# Side-chain requirements of a minibinder against the copper chaperone PCu(A)C

The target is the copper chaperone PCu(A)C from Actinomycetes, and the sequence used may represent a single domain of the protein. The site considered here is a methionine-rich surface formed mainly by β-strands and their adjoining loops.

Target sequence: MNLTRRTSTLLAALSVTGLVLTGCSSNQPAAAAKESDSVVVREQWVKAADSGMTAAFAELQNTGDSDVHVVGASSPASSRIELHEMATGADGAMVMRPKEGGFVIPAGGTHVLAAGDDHLMLMDVTSPLTPGADAEFTLEFEDASSTTFTAQVRDFSGAQENYEPGTMDMDGSPTPAPAHGG

Starting minibinder, 94 residues: GEKKLFNVQLILRLENGEFVPMEFDVEIPEETIKRLYKNTKRDLKKAGLPDSGVTVSEEYVLPDYNKAPVVTEEEARKTVKLVKKMKKEAKKLQ

All structures and binding outcomes described here are computational predictions rather than measurements. Each mutant carries one mutation in the binder and is compared with the current lead, the best design up to that point.

## The binder's contact loop and strands

Tyr65Met alters a loop residue whose ring rests against Thr54, Ala55, Met96 and Met121 of the target. Once it is introduced, the predicted interaction weakens. No reliable bound arrangement emerges, but a flexible methionine plausibly covers this largely nonpolar patch less well than a broad, rigid ring.

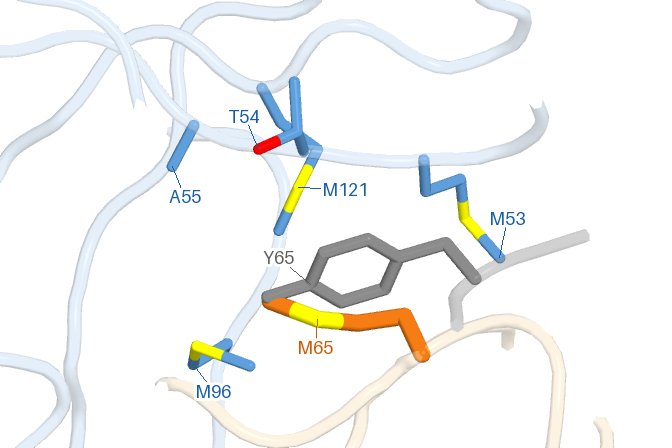
Tyr65Met is shown with the old side chain in gray, the new one in orange, and target residues Met53, Thr54, Ala55, Met96 and Met121 in blue. Here and below, any dashes link polar atoms that lie close in one sampled model; only those that persist from model to model count as bonds in the text.

Gln9Phe changes a position on the first strand that has no persistent contact with the target. Compared with the current lead, its predicted binding is judged worse. The mutant cannot be placed with confidence, and the original contacts offer no explanation.

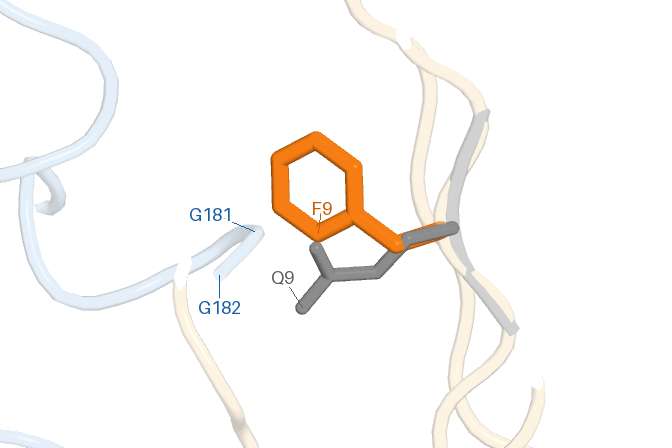
Gln9Phe is overlaid on the earlier pose, near target Gly181 and Gly182.

Asp64Trp replaces a loop aspartate that only grazes target Lys47. This mutation is expected to lower affinity. The bound geometry becomes uncertain, perhaps because the bulky indole disturbs the loop or because a negative charge near the lysine is lost.

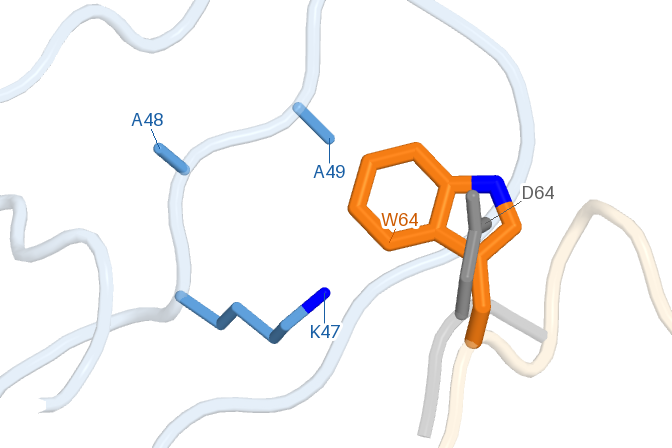
Asp64Trp is overlaid on the earlier pose, beside target Lys47, Ala48 and Ala49.

Tyr65Asp puts a short, charged side chain in place of the ring lying on target Thr54, Ala55, Met96 and Met121. All told, this mutant is predicted to bind more weakly. It has no dependable pose, and the likely cost is that of stripping water from a carboxylate beside methionines while giving up the ring's packing.

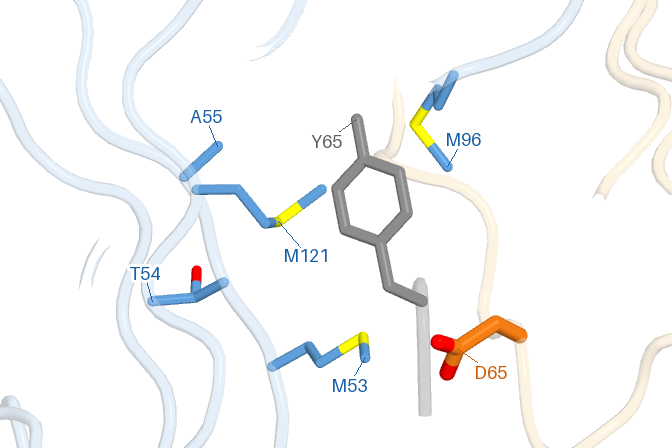
Tyr65Asp is shown with target Met53, Thr54, Ala55, Met96 and Met121.

Phe19Tyr adds a hydroxyl to a second-strand residue that nestles among target Met53, Met96 and Met121 and shares a main-chain hydrogen bond with Met96. As modeled, the mutation appears to impair binding. Its new contacts cannot be assigned, but the result suggests that a polar tip is poorly accommodated among these methionines.

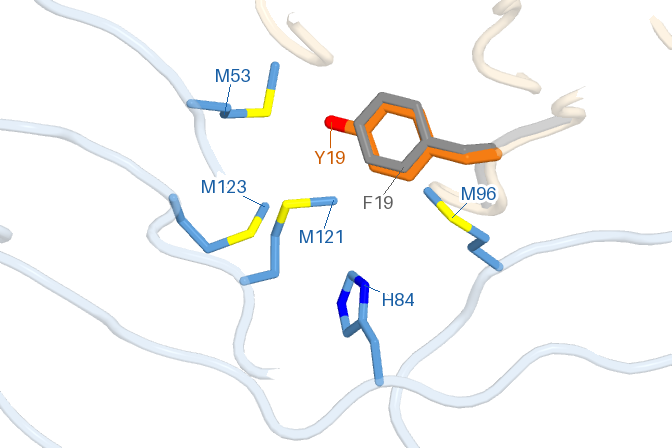
Phe19Tyr is overlaid on the earlier pose, among target Met53, His84, Met96, Met121 and Met123.

Tyr65Val sets a small, branched hydrophobe where the tyrosine meets target Thr54, Ala55, Met96 and Met121. In the prediction, it renders the binder less sticky toward the target. The docking is unresolved, as with methionine and aspartate. Together the three suggest that this position needs the reach and flat face of a ring, and that hydrophobicity alone is insufficient.

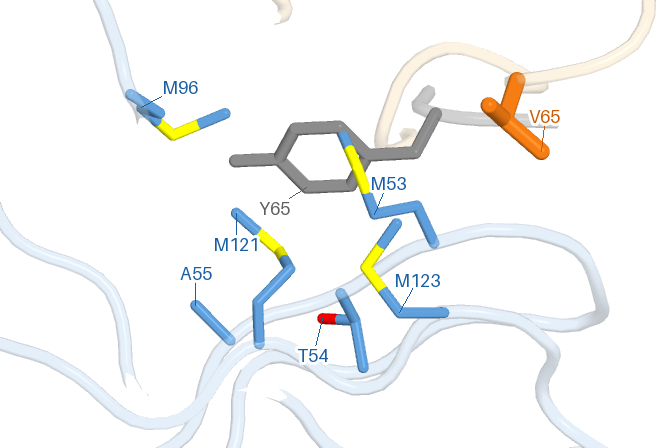
Tyr65Val is shown with target residues including Thr54, Ala55, Met96 and Met121.

Asn66Tyr replaces a loop residue that hydrogen-bonds to the backbone of target Ser51 and Met53 and lies against Gly52. With this mutation in place, the computed interaction weakens. No well-defined complex results, possibly because a large ring cannot reproduce the close polar contacts of a compact amide.

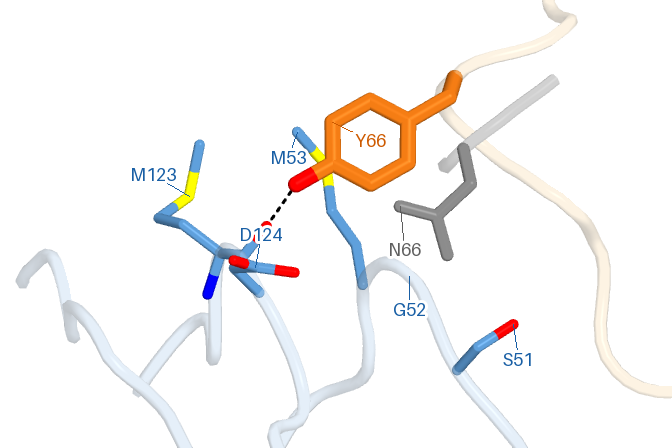
Asn66Tyr is shown with target Ser51, Gly52, Met53, Met123 and Asp124.

Asn66Arg offers a longer hydrogen-bond donor to the same stretch of target backbone, Ser51 to Met53. Set against the current lead, it is predicted to bind worse. Its placement is also uncertain, and the inference is that length and geometry matter here as well as the capacity to donate hydrogen bonds. The starting design remains the lead.

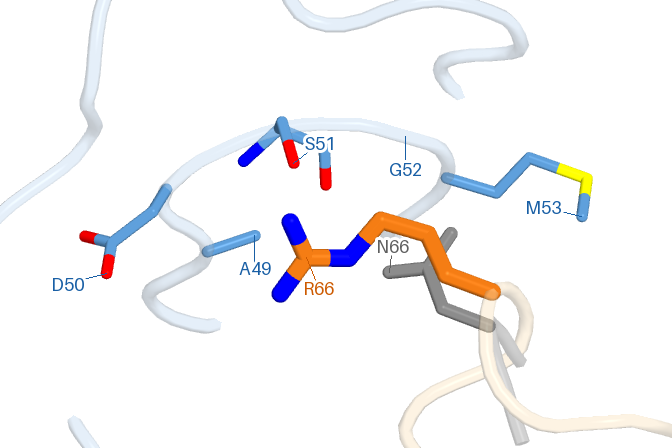
Asn66Arg is overlaid on the earlier pose, beside target residues Ala49 to Met53.

## Binder position 18 and the loop around position 62

Glu18Tyr changes a second-strand glutamate that lies against target Val95 and Arg97 and forms a salt bridge with the arginine. The mutation is expected to raise affinity greatly, and the mutant becomes the current lead. The binder shifts, and its Tyr18 keeps both neighbors while also reaching target Pro98. A ring spread across valine, proline and the arginine side chain probably contributes more than the salt bridge did.

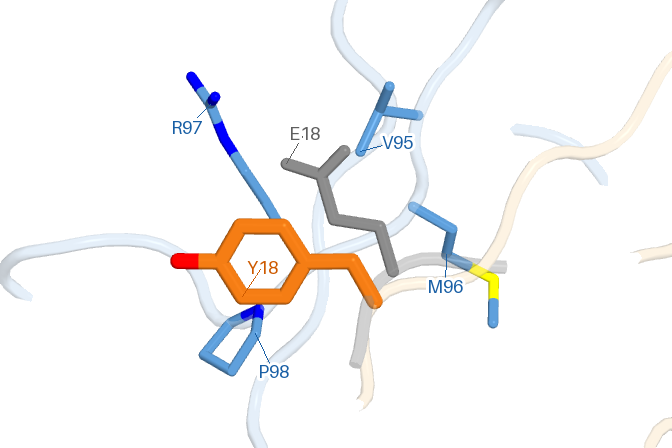
Glu18Tyr is shown with target Val95, Met96, Arg97 and Pro98.

Leu62Gln alters a loop leucine that, in the new lead, contacts target Lys47, Phe57 and Ala115 and hydrogen-bonds to Lys47 through its backbone. Overall, the mutant is predicted to bind far more weakly. In an altered pose, the glutamine still touches Lys47 and Phe57 but loses Ala115 and the hydrogen bond. A polar amide is presumably a poor match for this mostly nonpolar surface.

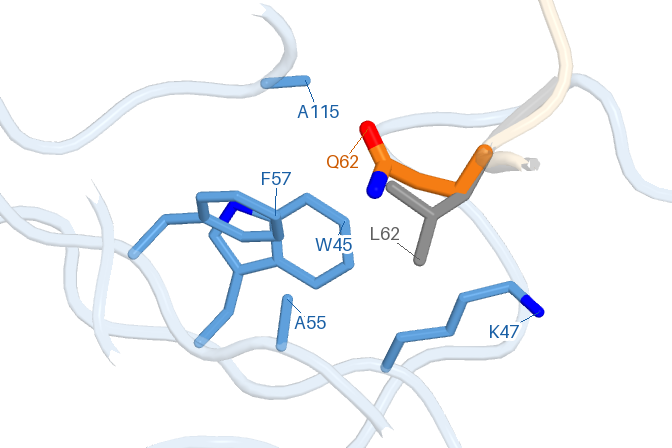
Leu62Gln is shown with the earlier binder overlaid on the new pose, near target Trp45, Lys47, Ala55, Phe57 and Ala115.

Tyr18Arg exchanges the ring spanning target Val95, Arg97 and Pro98 for a flexible cation. When modeled, it appears to impair binding severely. No trustworthy pose is obtained, and repulsion from Arg97 may compound the loss of aromatic packing.

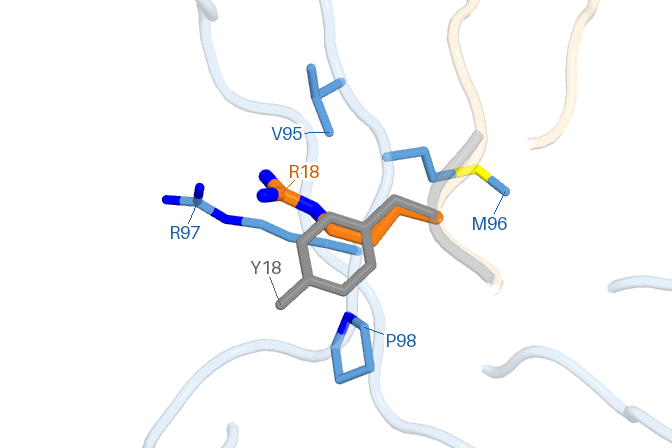
Tyr18Arg is overlaid on the earlier pose, beside target residues Val95 to Pro98.

Tyr18Thr substitutes a small, neutral residue that suits β-strands for the same ring on target Val95, Arg97 and Pro98. It leaves the binder with a much looser predicted hold on the target. Threonine retains Val95 and Arg97 but misses Pro98, and although the shifted pose adds a hydrogen bond from the backbone of binder Pro63 to target Lys47, this does not compensate. The advantage of tyrosine therefore seems to lie in its broad surface more than in the removal of glutamate's charge.

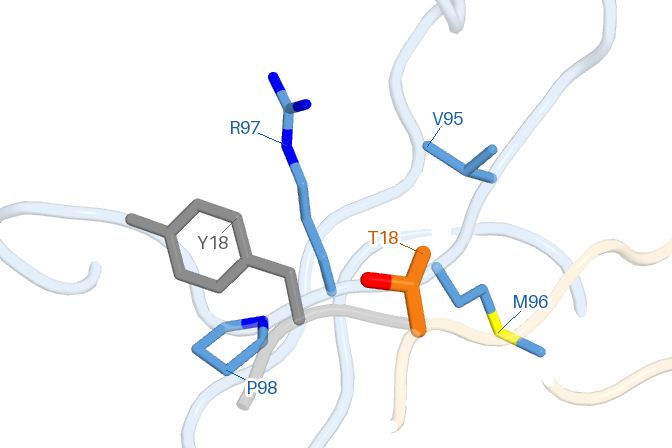
Tyr18Thr is shown with target Val95, Met96, Arg97 and Pro98.

Tyr60Pro replaces a loop tyrosine in only marginal contact with target Ala115 and Ser157. After the substitution, the predicted interaction persists essentially unaltered. The proline merely brushes target Phe156, consistent with a peripheral position that contributes little. The mutation is not carried forward.

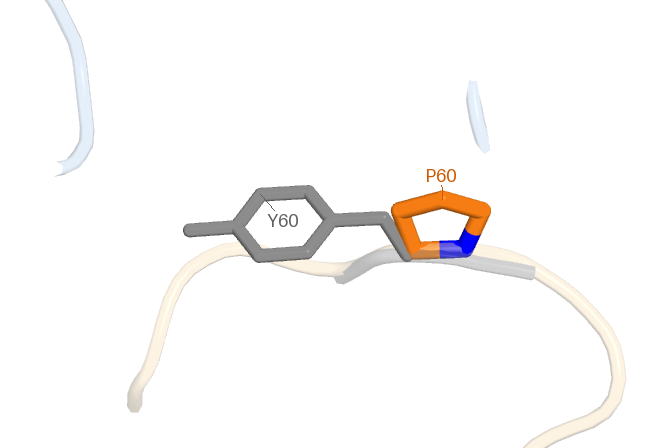
Tyr60Pro is shown with the earlier binder overlaid on the new pose and no target residue close enough to be drawn.

## Binder positions 21 and 66

Pro21Tyr changes a second-strand proline that sits against target Met86 and Val95. Its predicted binding is judged better than that of the current lead, and it is kept alongside Glu18Tyr. The tyrosine retains Met86, gives up Val95 and forms a main-chain hydrogen bond with target Met94. As the pose adjusts, binder Met22 meets target Ala93 and binder Lys84 forms a salt bridge with target Asp91. Proline lacks a backbone NH, so its replacement probably lets the binder and target strands pair more fully.

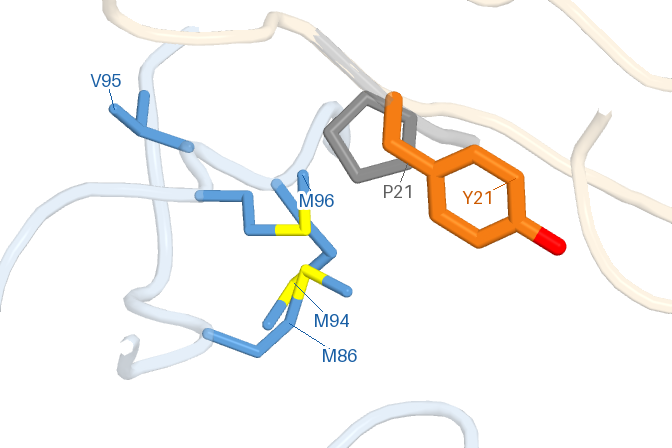
Pro21Tyr is shown with target Met86, Met94, Val95 and Met96.

Asn66Trp replaces the loop asparagine, which now touches target Gly52 and Met53 and hydrogen-bonds to the Met53 backbone. The mutation is expected to lower affinity sharply. Like tyrosine and arginine here, tryptophan yields no convincing bound structure, supporting the view that this target loop suits a short polar side chain.

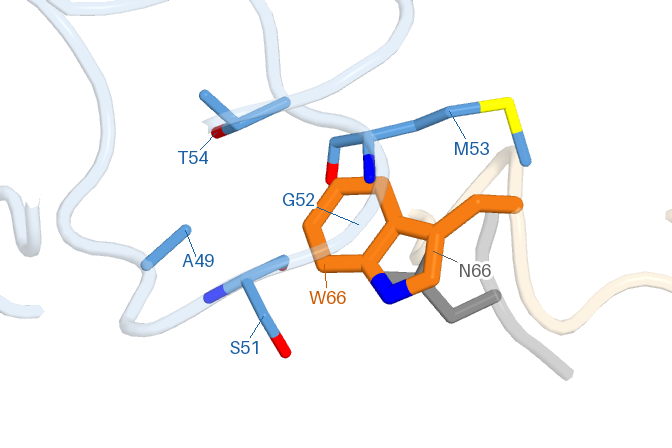
Asn66Trp is overlaid on the earlier pose, beside target Ala49, Ser51, Gly52, Met53 and Thr54.

Tyr21Leu puts an aliphatic residue in place of the tyrosine that contacts target Met86 and pairs with the backbone of Met94. All told, this mutant is predicted to bind more strongly, and it becomes the current lead. The pose moves but both interactions remain, so the contacts do not explain the gain. A ring is evidently unnecessary, and leucine may simply fit better against Met86.

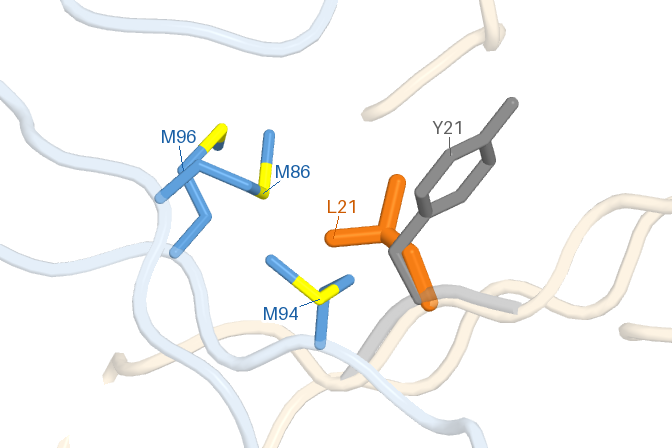
Tyr21Leu is shown with the earlier binder overlaid on the new pose, near target Met86, Met94 and Met96.

## The binder's first helix

Tyr37Val shortens a helical residue that leans on target Met170 and Asp171. In the model, it appears to leave binding about the same. The binder repositions and the valine makes no lasting target contact, which suggests that the tyrosine's contacts add little. The current lead keeps Tyr37.

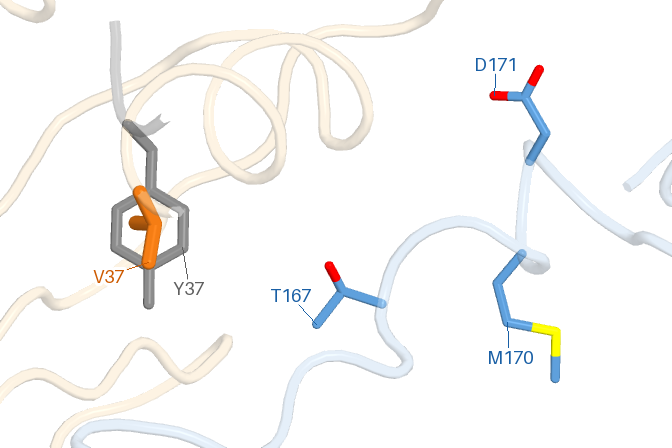
Tyr37Val is shown with target Thr167, Met170 and Asp171.

## The interface as a whole

The best design overall differs from the start by Glu18Tyr and Pro21Leu. It is predicted to bind far better than the starting design, and its interface is modeled with confidence.

Final sequence: GEKKLFNVQLILRLENGYFVLMEFDVEIPEETIKRLYKNTKRDLKKAGLPDSGVTVSEEYVLPDYNKAPVVTEEEARKTVKLVKKMKKEAKKLQ

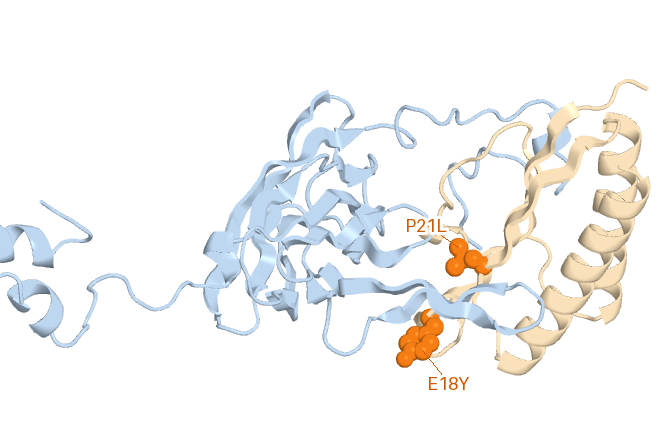
The final complex is shown with the target in pale blue, the binder in pale orange and the side chains that differ from the start as orange spheres.

The predictions favor a binder whose second strand pairs with the target backbone at Met94 and Met96. On that strand, they prefer tyrosine at position 18 to cover target Val95, Arg97 and Pro98, and phenylalanine at 19 against target Met53 and Met96. Position 21 is best served by a free backbone NH and a nonpolar side chain against target Met86, with leucine the best of those tried.

In the binder's loop, they favor an aliphatic Leu62 against target Trp45, Lys47, Phe57 and Ala115, an aromatic Tyr65 among target Met53, Met96 and Met121, and a compact Asn66 bonded to the target backbone at Met53. Binder positions 37 and 60 each tolerate the one substitution tried.

The predictions argue against charged or small residues at binder position 18, an added hydroxyl at 19, proline at 21, a polar amide at 62, loss of the ring at 65 and large side chains at 66. They also disfavor the bulky aromatics tried at positions 9 and 64, even though the original residues there make little or no contact with the target.